The starting design is an 89-residue minibinder modelled against a VRR-NUC domain protein from Gammaproteobacteria.

Target sequence: MKKWTAPPAAKKSKPRKPKIDWEGNEQTVFFNWLRLQHKAAFNMAYHAPNGGNRSESEGARLKRQGVKAGVPDVCIAIAKGGYFGLYIEFKATPPKNSAVSVSQGEWLAKLNAQGYKAVLCKGLDSIMAEVSDYLKLPATVVEKD

Starting design: DAVAIALGLPSEEGRLMRRLRRLLRRPLPPGSVVVFLAPRRFAERVERALRAAGVTDIEFEADPDDDDPDSQVRVRATFDEEAAARRAR

Structure prediction before any mutation:
């Protein structure tokens, strides 16, 4: 009885060169810090991944599904200090940071106009200080007539 | 003891001013923040009433590219010790 031989493996595409994701590295540390130091805030926090390498057809599909450029990277869905929540555009520690795009700046302004605290933080120390200060504010109470 | 309040004001001017005055009679601890949501066309009226009541820390939170007079703007008032003292008199 002849032994079945597997077909040869398909050719793999050339792997992309690794790049240092300074921003992603600092963001990982931030979320671990948040989990350890502010667990209630961690449970109400999320990251909106914006970017990465995408084909034009994948980008168009995601846009049709509601993905928007420039949405801030971090949200903490806790109402404090008269705000309805905290949004943070996070950048790596200078000089490793990228520039703020036009769409990122527009999102921060629109979010502030809607009653969220929306801020730019450059580096781990900045975001940790911002979040710590925000969480010390009194809870927002919405009053009705 | 400081509180943070978000308050939507009525869109009709007479009701807006009555609601605003009702809040301003309330004893708010120093450091308290009230964010008033009001039509843009009344933002200056709200600011003047706050200043007349002794509030000096007033910020506008609005889209600078939206000049629609019916759009909602946020008037953020921080009540310091002087503002609390003046209203208690």
């Amino acid at each position: 009885m002849k032994k079945w031989t597997a077909p040869p493996a398909a050719k793999k595409s050339k792997p992309r060169k690794p790049k240092i994701d300074w921003e992603g590295n600092e963001q990982t540390v931030f979320f671990n810090w948040l989990r350890l130091q502010h667990k209630a805030a961690f449970n109400m926090a999320y990251h909106a991944p914006n970017g990465g390498n995408r084909s034009e057809s994948e980008g168009a599909r995601l846009k049709r599904q509601g993905v928007k450029a420039g949405v801030p990277d971090v949200c903490i869905a806790i109402a404090k200090g008269g705000y309805f929540g905290l949004y943070i555009e996070f950048k790596a520690t200078p000089p490793k940071n990228s520039a703020v795009s036009v769409s990122q700046g527009e999102w921060l302004a629109k979010l502030n106009a809607q009653g969220y605290k929306a801020v730019l933080c450059k580096g781990l120390d900045s975001i940790m200080a911002e979040v710590s200060d925000y969480l010390k504010l009194p809870a927002t109470v919405v009053e009705k007539d | 003891d400081a509180v943070a309040i978000a308050l939507g004001l009525p869109s009709e001017e007479g009701r807006l001013m009555r609601r605003l005055r009702r809040l301003l009679r309330r004893p708010l601890p120093p450091g308290s923040v009230v964010v008033f949501l009001a039509p843009r066309r009344f933002a200056e009226r709200v600011e003047r009433a706050l200043r007349a009541a002794g509030v000096t820390d007033i910020e506008f939170e609005a889209d600078p590219d939206d000049d629609d007079p019916d759009s909602q703007v946020r008037v953020r008032a921080t009540f310091d010790e002087e503002a609390a003292a003046r209203r208690a008199r």

The binder's first strand lies alongside the target's C-terminal tail, with Ala4 and Ala6 making backbone hydrogen bonds to target Val141 and, for Ala6, Glu143. Ala4 also rests against target Gly81 and Pro138, and Ala6 against Phe84. Binder Ile5 and Leu7 flank Glu143, which forms salt bridges with Arg19 and Arg26. Across the binder's sheet, Val35 touches target Gly82, Arg76 meets Gly81 and Tyr83, and Arg74 lies against Gln114 and Gly115.

All structures and binding outcomes here are computed predictions, not measurements. Each design is made from the best one so far, called the reference.

## Design 1: A4I, L7F, E61L, A62G

These mutations sharply reduce predicted binding, and the binder has no reliable placement. Isoleucine may crowd the spot where Ala4 fits against target Gly81 and Pro138. However, Leu7 beside target Glu143 and the peripheral Glu61 and Ala62 change too, so the cause is uncertain.

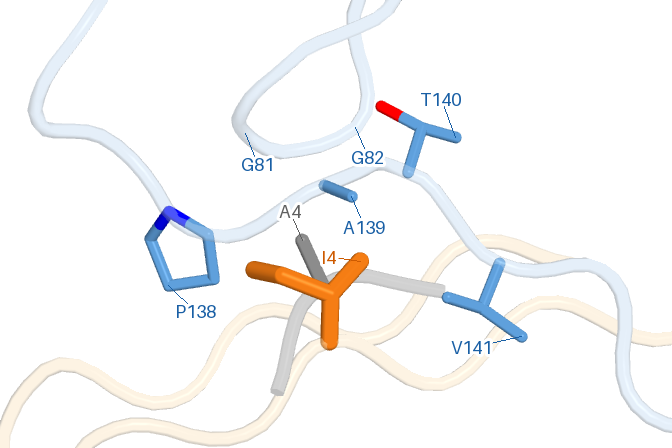
A4I beside target Gly81, Pro138 and Val141, with the old side chain gray, the new one orange and target residues blue. Only one of the repeated predictions is pictured each time, with dashes for its possible hydrogen bonds; only those that persist from model to model count as bonds in the text.

## Design 2: R26Y, V35R, E61W, A62W

This design is predicted to engage the target far less strongly than the reference. The model cannot settle on a pose. Tyrosine cannot reproduce Arg26's salt bridge to target Glu143, while a long, charged arginine replaces the compact valine against Gly82. Either could hurt, as could the bulky tryptophans at the interface edge.

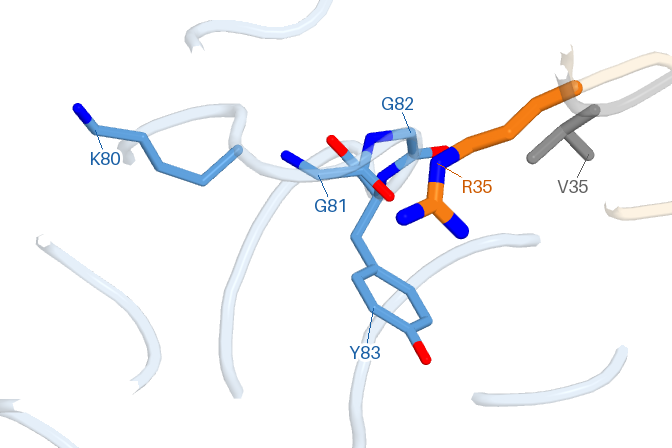
V35R overlaid on the reference pose, near target Lys80 through Tyr83.

## Design 3: I5T, R76Q

The predicted advantage goes to the reference by a wide margin, with no dependable complex for the variant. Threonine offers target Glu143 less packing surface than Ile5. Glutamine is shorter than Arg76 and may fail to reach the backbone of target Gly81 while covering Tyr83.

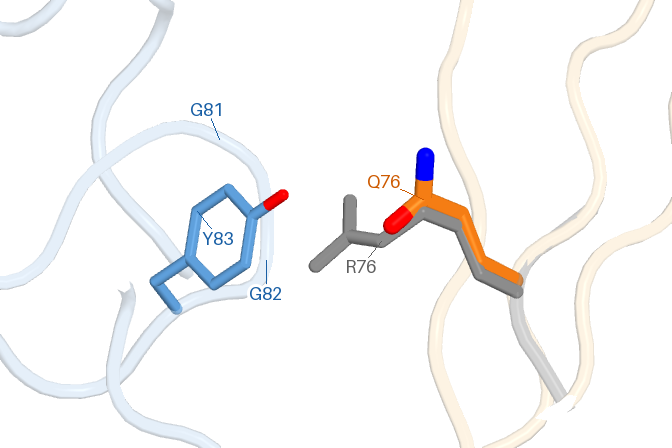
R76Q overlaid on the reference pose, beside target Gly81, Gly82 and Tyr83.

## Design 4: A6L, G8Y

These mutations improve predicted binding. Leu6 keeps alanine's backbone hydrogen bonds and its contact with target Phe84, and also reaches Val142. Where Gly8 had no stable contact, Tyr8 lies against target Val142 and Lys144 and bonds to the backbone of Glu143. Binder Arg19 also gains contact with target Asp145.

Added nonpolar packing and longer strand pairing could both help, as could replacing a flexible glycine. Both mutations are carried into the new reference.

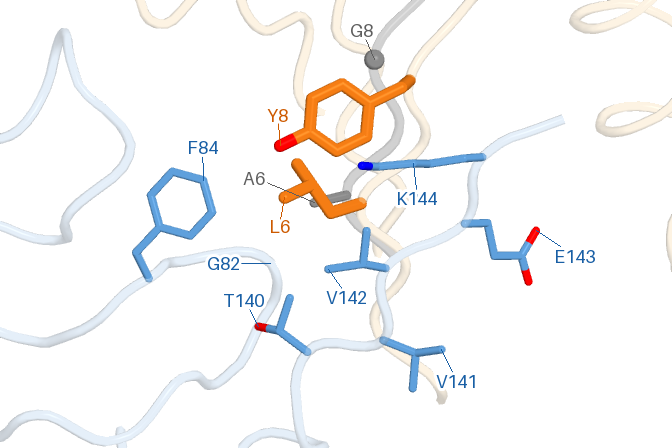
A6L and G8Y beside target Phe84 and Thr140 through Lys144.

## Design 5: V3T, L7I, A62I, R74F

This variant is expected to bind much more weakly than the reference. Phe74 keeps contact with target Gln114 and Gly115 and adds Phe84, but loses arginine's hydrogen bonds to the Asn112 and Ala113 backbone. Ile7 extends to target Asp145, while Thr3 and Ile62 remain marginal.

Binder Pro64 and Arg76 gain contacts, but Tyr8's backbone bond and Arg19's salt bridge to target Glu143 disappear. The new packing apparently fails to repay these polar losses.

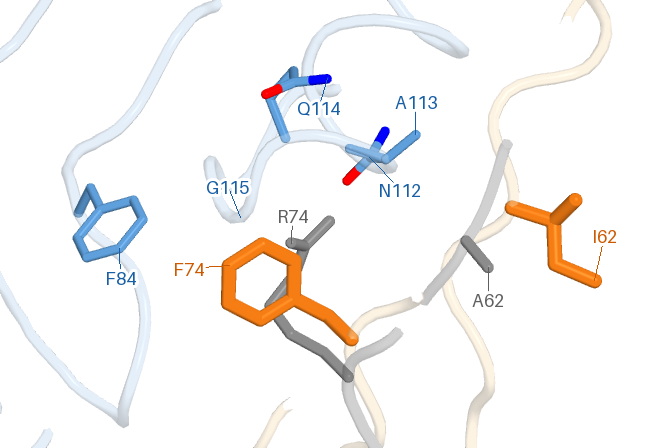
R74F and A62I beside target Phe84 and Asn112 through Gly115.

## Design 6: A4G, R22F, V35I, R74V

The prediction heavily favors the reference, and the variant's position is uncertain. Glycine removes Ala4's methyl group and may loosen the pairing strand, while Ile35 adds bulk against target Gly82. The design also gives up the reference's Arg22 salt bridge to target Asp145 and Arg74's hydrogen bonds. No single loss can be blamed.

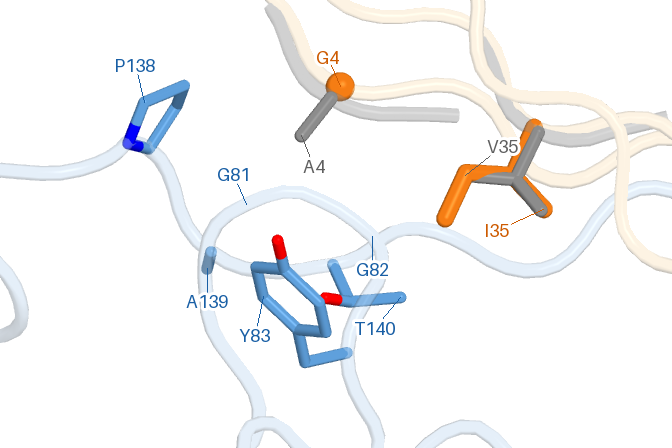
A4G and V35I overlaid on the reference pose, near target Gly81, Gly82 and Pro138.

## Design 7: I5K, P10G

The predicted effect is weaker binding. Lysine might seem a natural partner for target Glu143, but Lys5 only grazes it, whereas isoleucine packed against it. Gly10 loses proline's faint contact with target Asp145. Binder Tyr8 also loses its packing on Val142 and its bond to Glu143, and Arg19 loses its salt bridge, suggesting a looser hold on the tail.

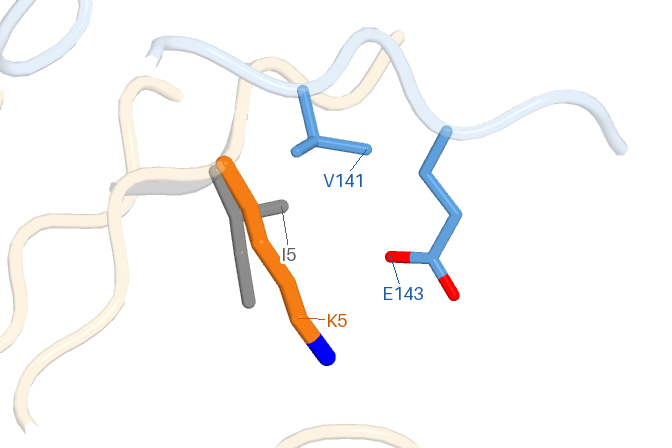
I5K beside target Val141 and Glu143.

## Design 8: V35G, E47M

In the model, this design engages the target far less strongly than the reference. Gly35 loses valine's contact with target Gly82, while position 47 has no stable contact before or after. Binder Leu6, Tyr8 and Glu61 gain contacts, and Arg19 and Arg74 lose some. Removing valine probably leaves a gap or weakens the sheet, though E47M could affect the fold.

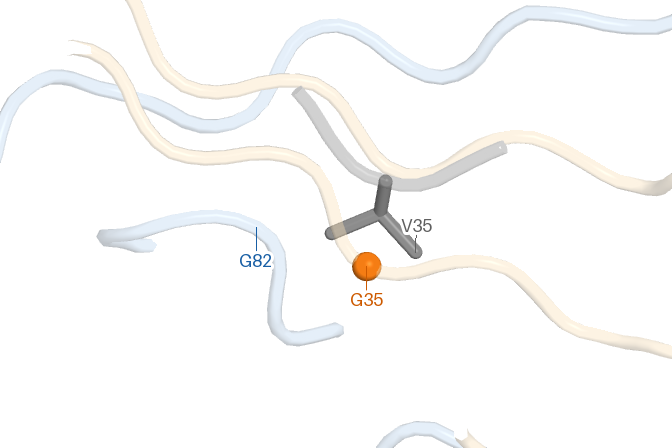
V35G beside target Gly82.

## Design 9: A4P, L7A

The reference holds a large predicted advantage, and the variant finds no convincing pose. Proline lacks a backbone amide hydrogen and fits poorly in strands, so it may disrupt Ala4's pairing with target Val141. Alanine also removes most of the side chain that Leu7 placed against target Glu143.

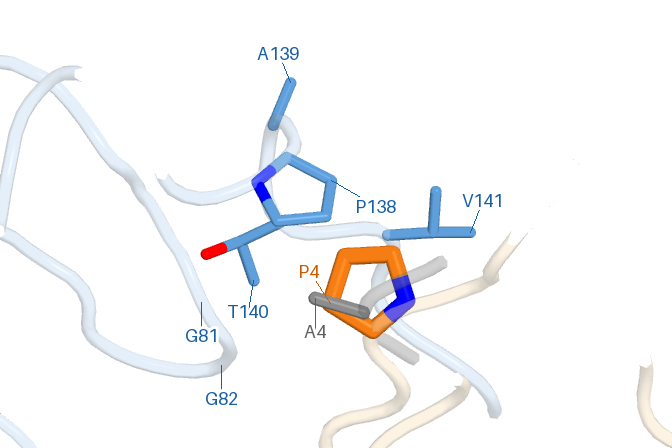
A4P beside target Gly81, Pro138 and Val141.

## Design 10: L6A, Y8R

These mutations do essentially nothing to predicted binding, and the reference stays. Ala6 retains the backbone bonds and target Phe84 contact but loses Val142. Arg8 keeps none of tyrosine's stable contacts.

The contacts do not explain the tie, which cautions against crediting Design 4 to packing alone. Both designs replace Gly8, so a stiffer strand may be their shared benefit.

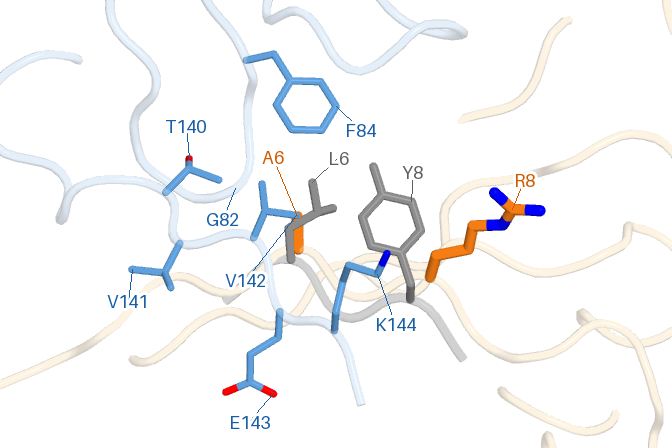
L6A and Y8R beside target Phe84 and Thr140 through Lys144.

## Design 11: A4M, Y8R, R22N, R74A

This variant is predicted to bind far more weakly than the reference, without a well-defined complex. Y8R was tolerated in Design 10, making the other mutations likelier causes. Methionine may be too large beside target Gly81 and Pro138, Asn22 lacks the charge to pair with Asp145, and Ala74 cannot make arginine's side-chain hydrogen bonds.

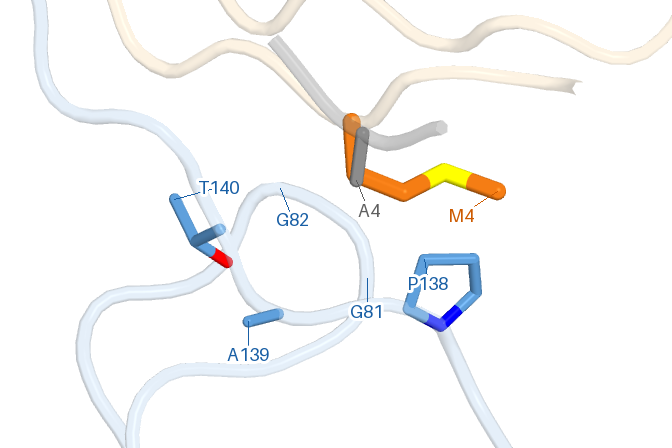
A4M near target Gly81, Gly82 and Pro138.

## Design 12: A4V, L6I

The predicted comparison goes strongly to the reference, and the variant cannot be placed reliably. Both new side chains branch close to the backbone, just where the binder pairs with target Val141 and Glu143. Valine may crowd target Gly81 and Pro138, or isoleucine may fit differently against Phe84 and Val142. This design alone cannot separate them.

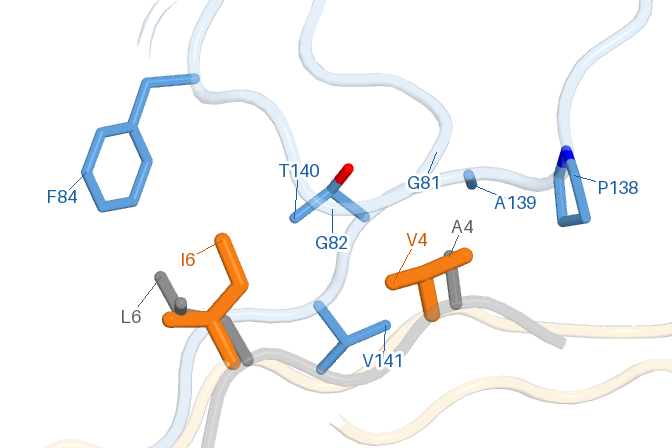
L6I and A4V near target Gly81, Phe84, Pro138 and Val141.

## Design 13: A2F, R76L

These mutations greatly reduce predicted binding. Phe2 turns a glancing contact with target Pro138 into real packing. Leu76 still touches target Tyr83 but cannot donate arginine's hydrogen bond to the Gly81 backbone. That lost bond is a plausible cause, consistent with Design 3, although A2F may contribute.

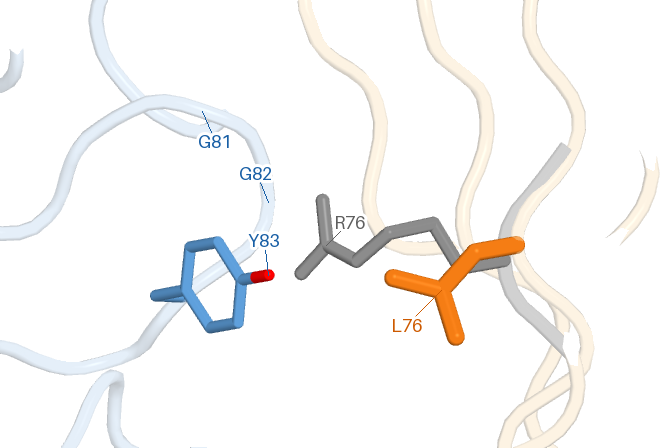
R76L beside target Gly81, Gly82 and Tyr83.

## Design 14: L6I, L37Y, E61T, R74I

This design is predicted to engage the target more strongly than the reference. Ile6 keeps leucine's contacts and adds target Gly82 and Thr140, which points to A4V as the likelier problem in Design 12. Tyr37 brushes target Phe84, Gln114 and Gly115, where leucine had no stable contact. Thr61 packs against Asn112, which glutamate only skimmed, and Ile74 trades arginine's contacts for packing on Ala113.

Binder Asp63 and Asp65 now form salt bridges with target Lys110. This closer fit to the target's helix may outweigh the loss of Leu7's packing and Tyr8's backbone bond at Glu143, and of Arg22's salt bridge to Asp145. All four mutations enter the new reference, though none can be credited alone.

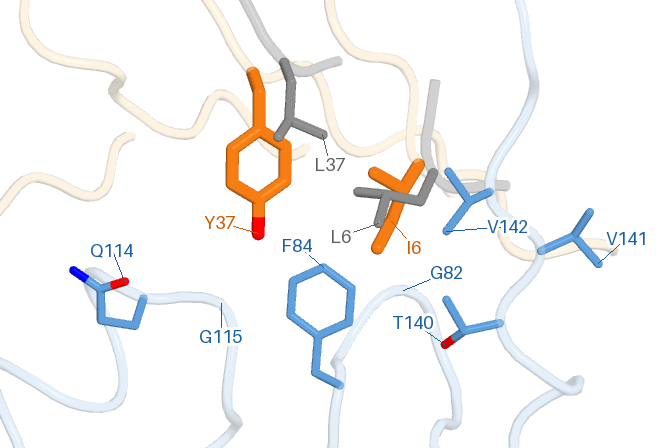
L6I and L37Y near target Gly82, Phe84, Gln114 and Val142.

## Design 15: V3T, R22S, Y37F, T61S

The reference comes out far ahead in predicted binding. Ser22 loses arginine's hydrogen bond to the target Asp145 backbone, Phe37 loses tyrosine's light contacts, and Ser61 only skims Asn112. Thr3 stays marginal. Although Ile74 gains contact with target Gln114, the Arg19 salt bridge to Glu143 and the Asp63 bridge to Lys110 both vanish. Small trims seem to add up across the interface.

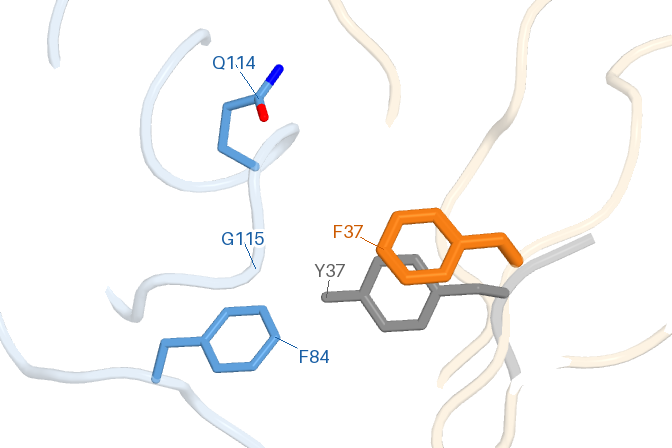
Y37F beside target Phe84, Gln114 and Gly115.

## Design 16: L7D, R26N, Y37T, R76G

These mutations cut predicted binding severely and leave no trustworthy pose. Asp7 puts negative charge near target Glu143 just as Asn26 removes a positive partner, a combination likely to be unfavorable. Gly76 removes the side chain that held target Gly81 and Tyr83, and Thr37 probably cannot reach as far as tyrosine.

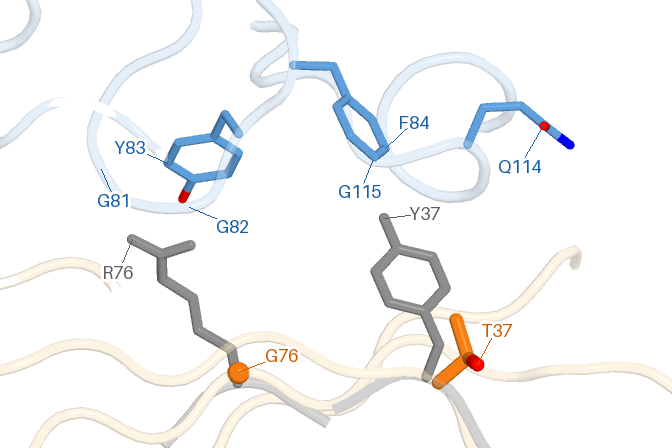
R76G and Y37T overlaid on the reference pose, near target Gly81, Tyr83, Phe84 and Gln114.

## What the predictions favor

Design 14 is the best overall, carrying A6I, G8Y, L37Y, E61T and R74I relative to the start. Its predicted binding is far better than the starting design's, and its interface is modelled with confidence.

Final design: DAVAIILYLPSEEGRLMRRLRRLLRRPLPPGSVVVFYAPRRFAERVERALRAAGVTDIEFTADPDDDDPDSQVIVRATFDEEAAARRAR

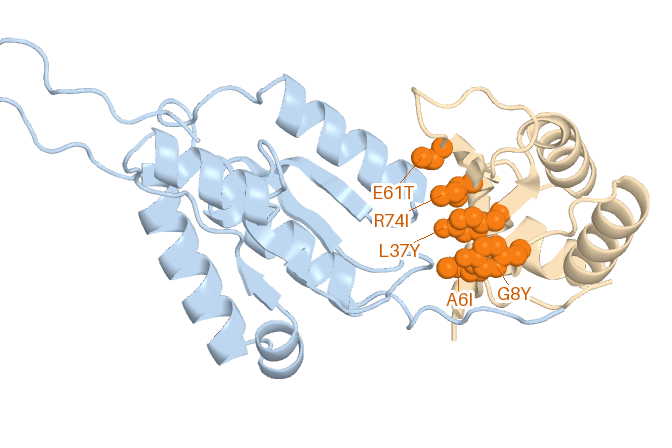
The final complex, with the target pale blue, the binder pale orange and the changed side chains as orange spheres.

The predictions favor a binder strand paired with target Val141 and Glu143. Binder position 4 appears to need alanine, since every design with a larger residue, glycine or proline there loses its pose. Position 6 suits a nonpolar side chain against target Phe84, from alanine to isoleucine. Position 8 accepts tyrosine or arginine, and the designs with either can outperform the glycine start. Every design that changes Ile5 or Leu7 fares worse.

Around this strand, the models favor Arg19, Arg22 and Arg26 facing the target's acidic tail, compact Val35 against Gly82, and Arg76 reaching Gly81 and Tyr83. At the target's helix, they favor binder Thr61 and Ile74 against Asn112 and Ala113, with Tyr37 nearby and Asp63 and Asp65 facing Lys110.

The changes to avoid are crowding position 4, resizing Val35, replacing Arg76 and making the surface near target Glu143 more negative. Because every design combines mutations, these preferences remain inferences about predicted binding.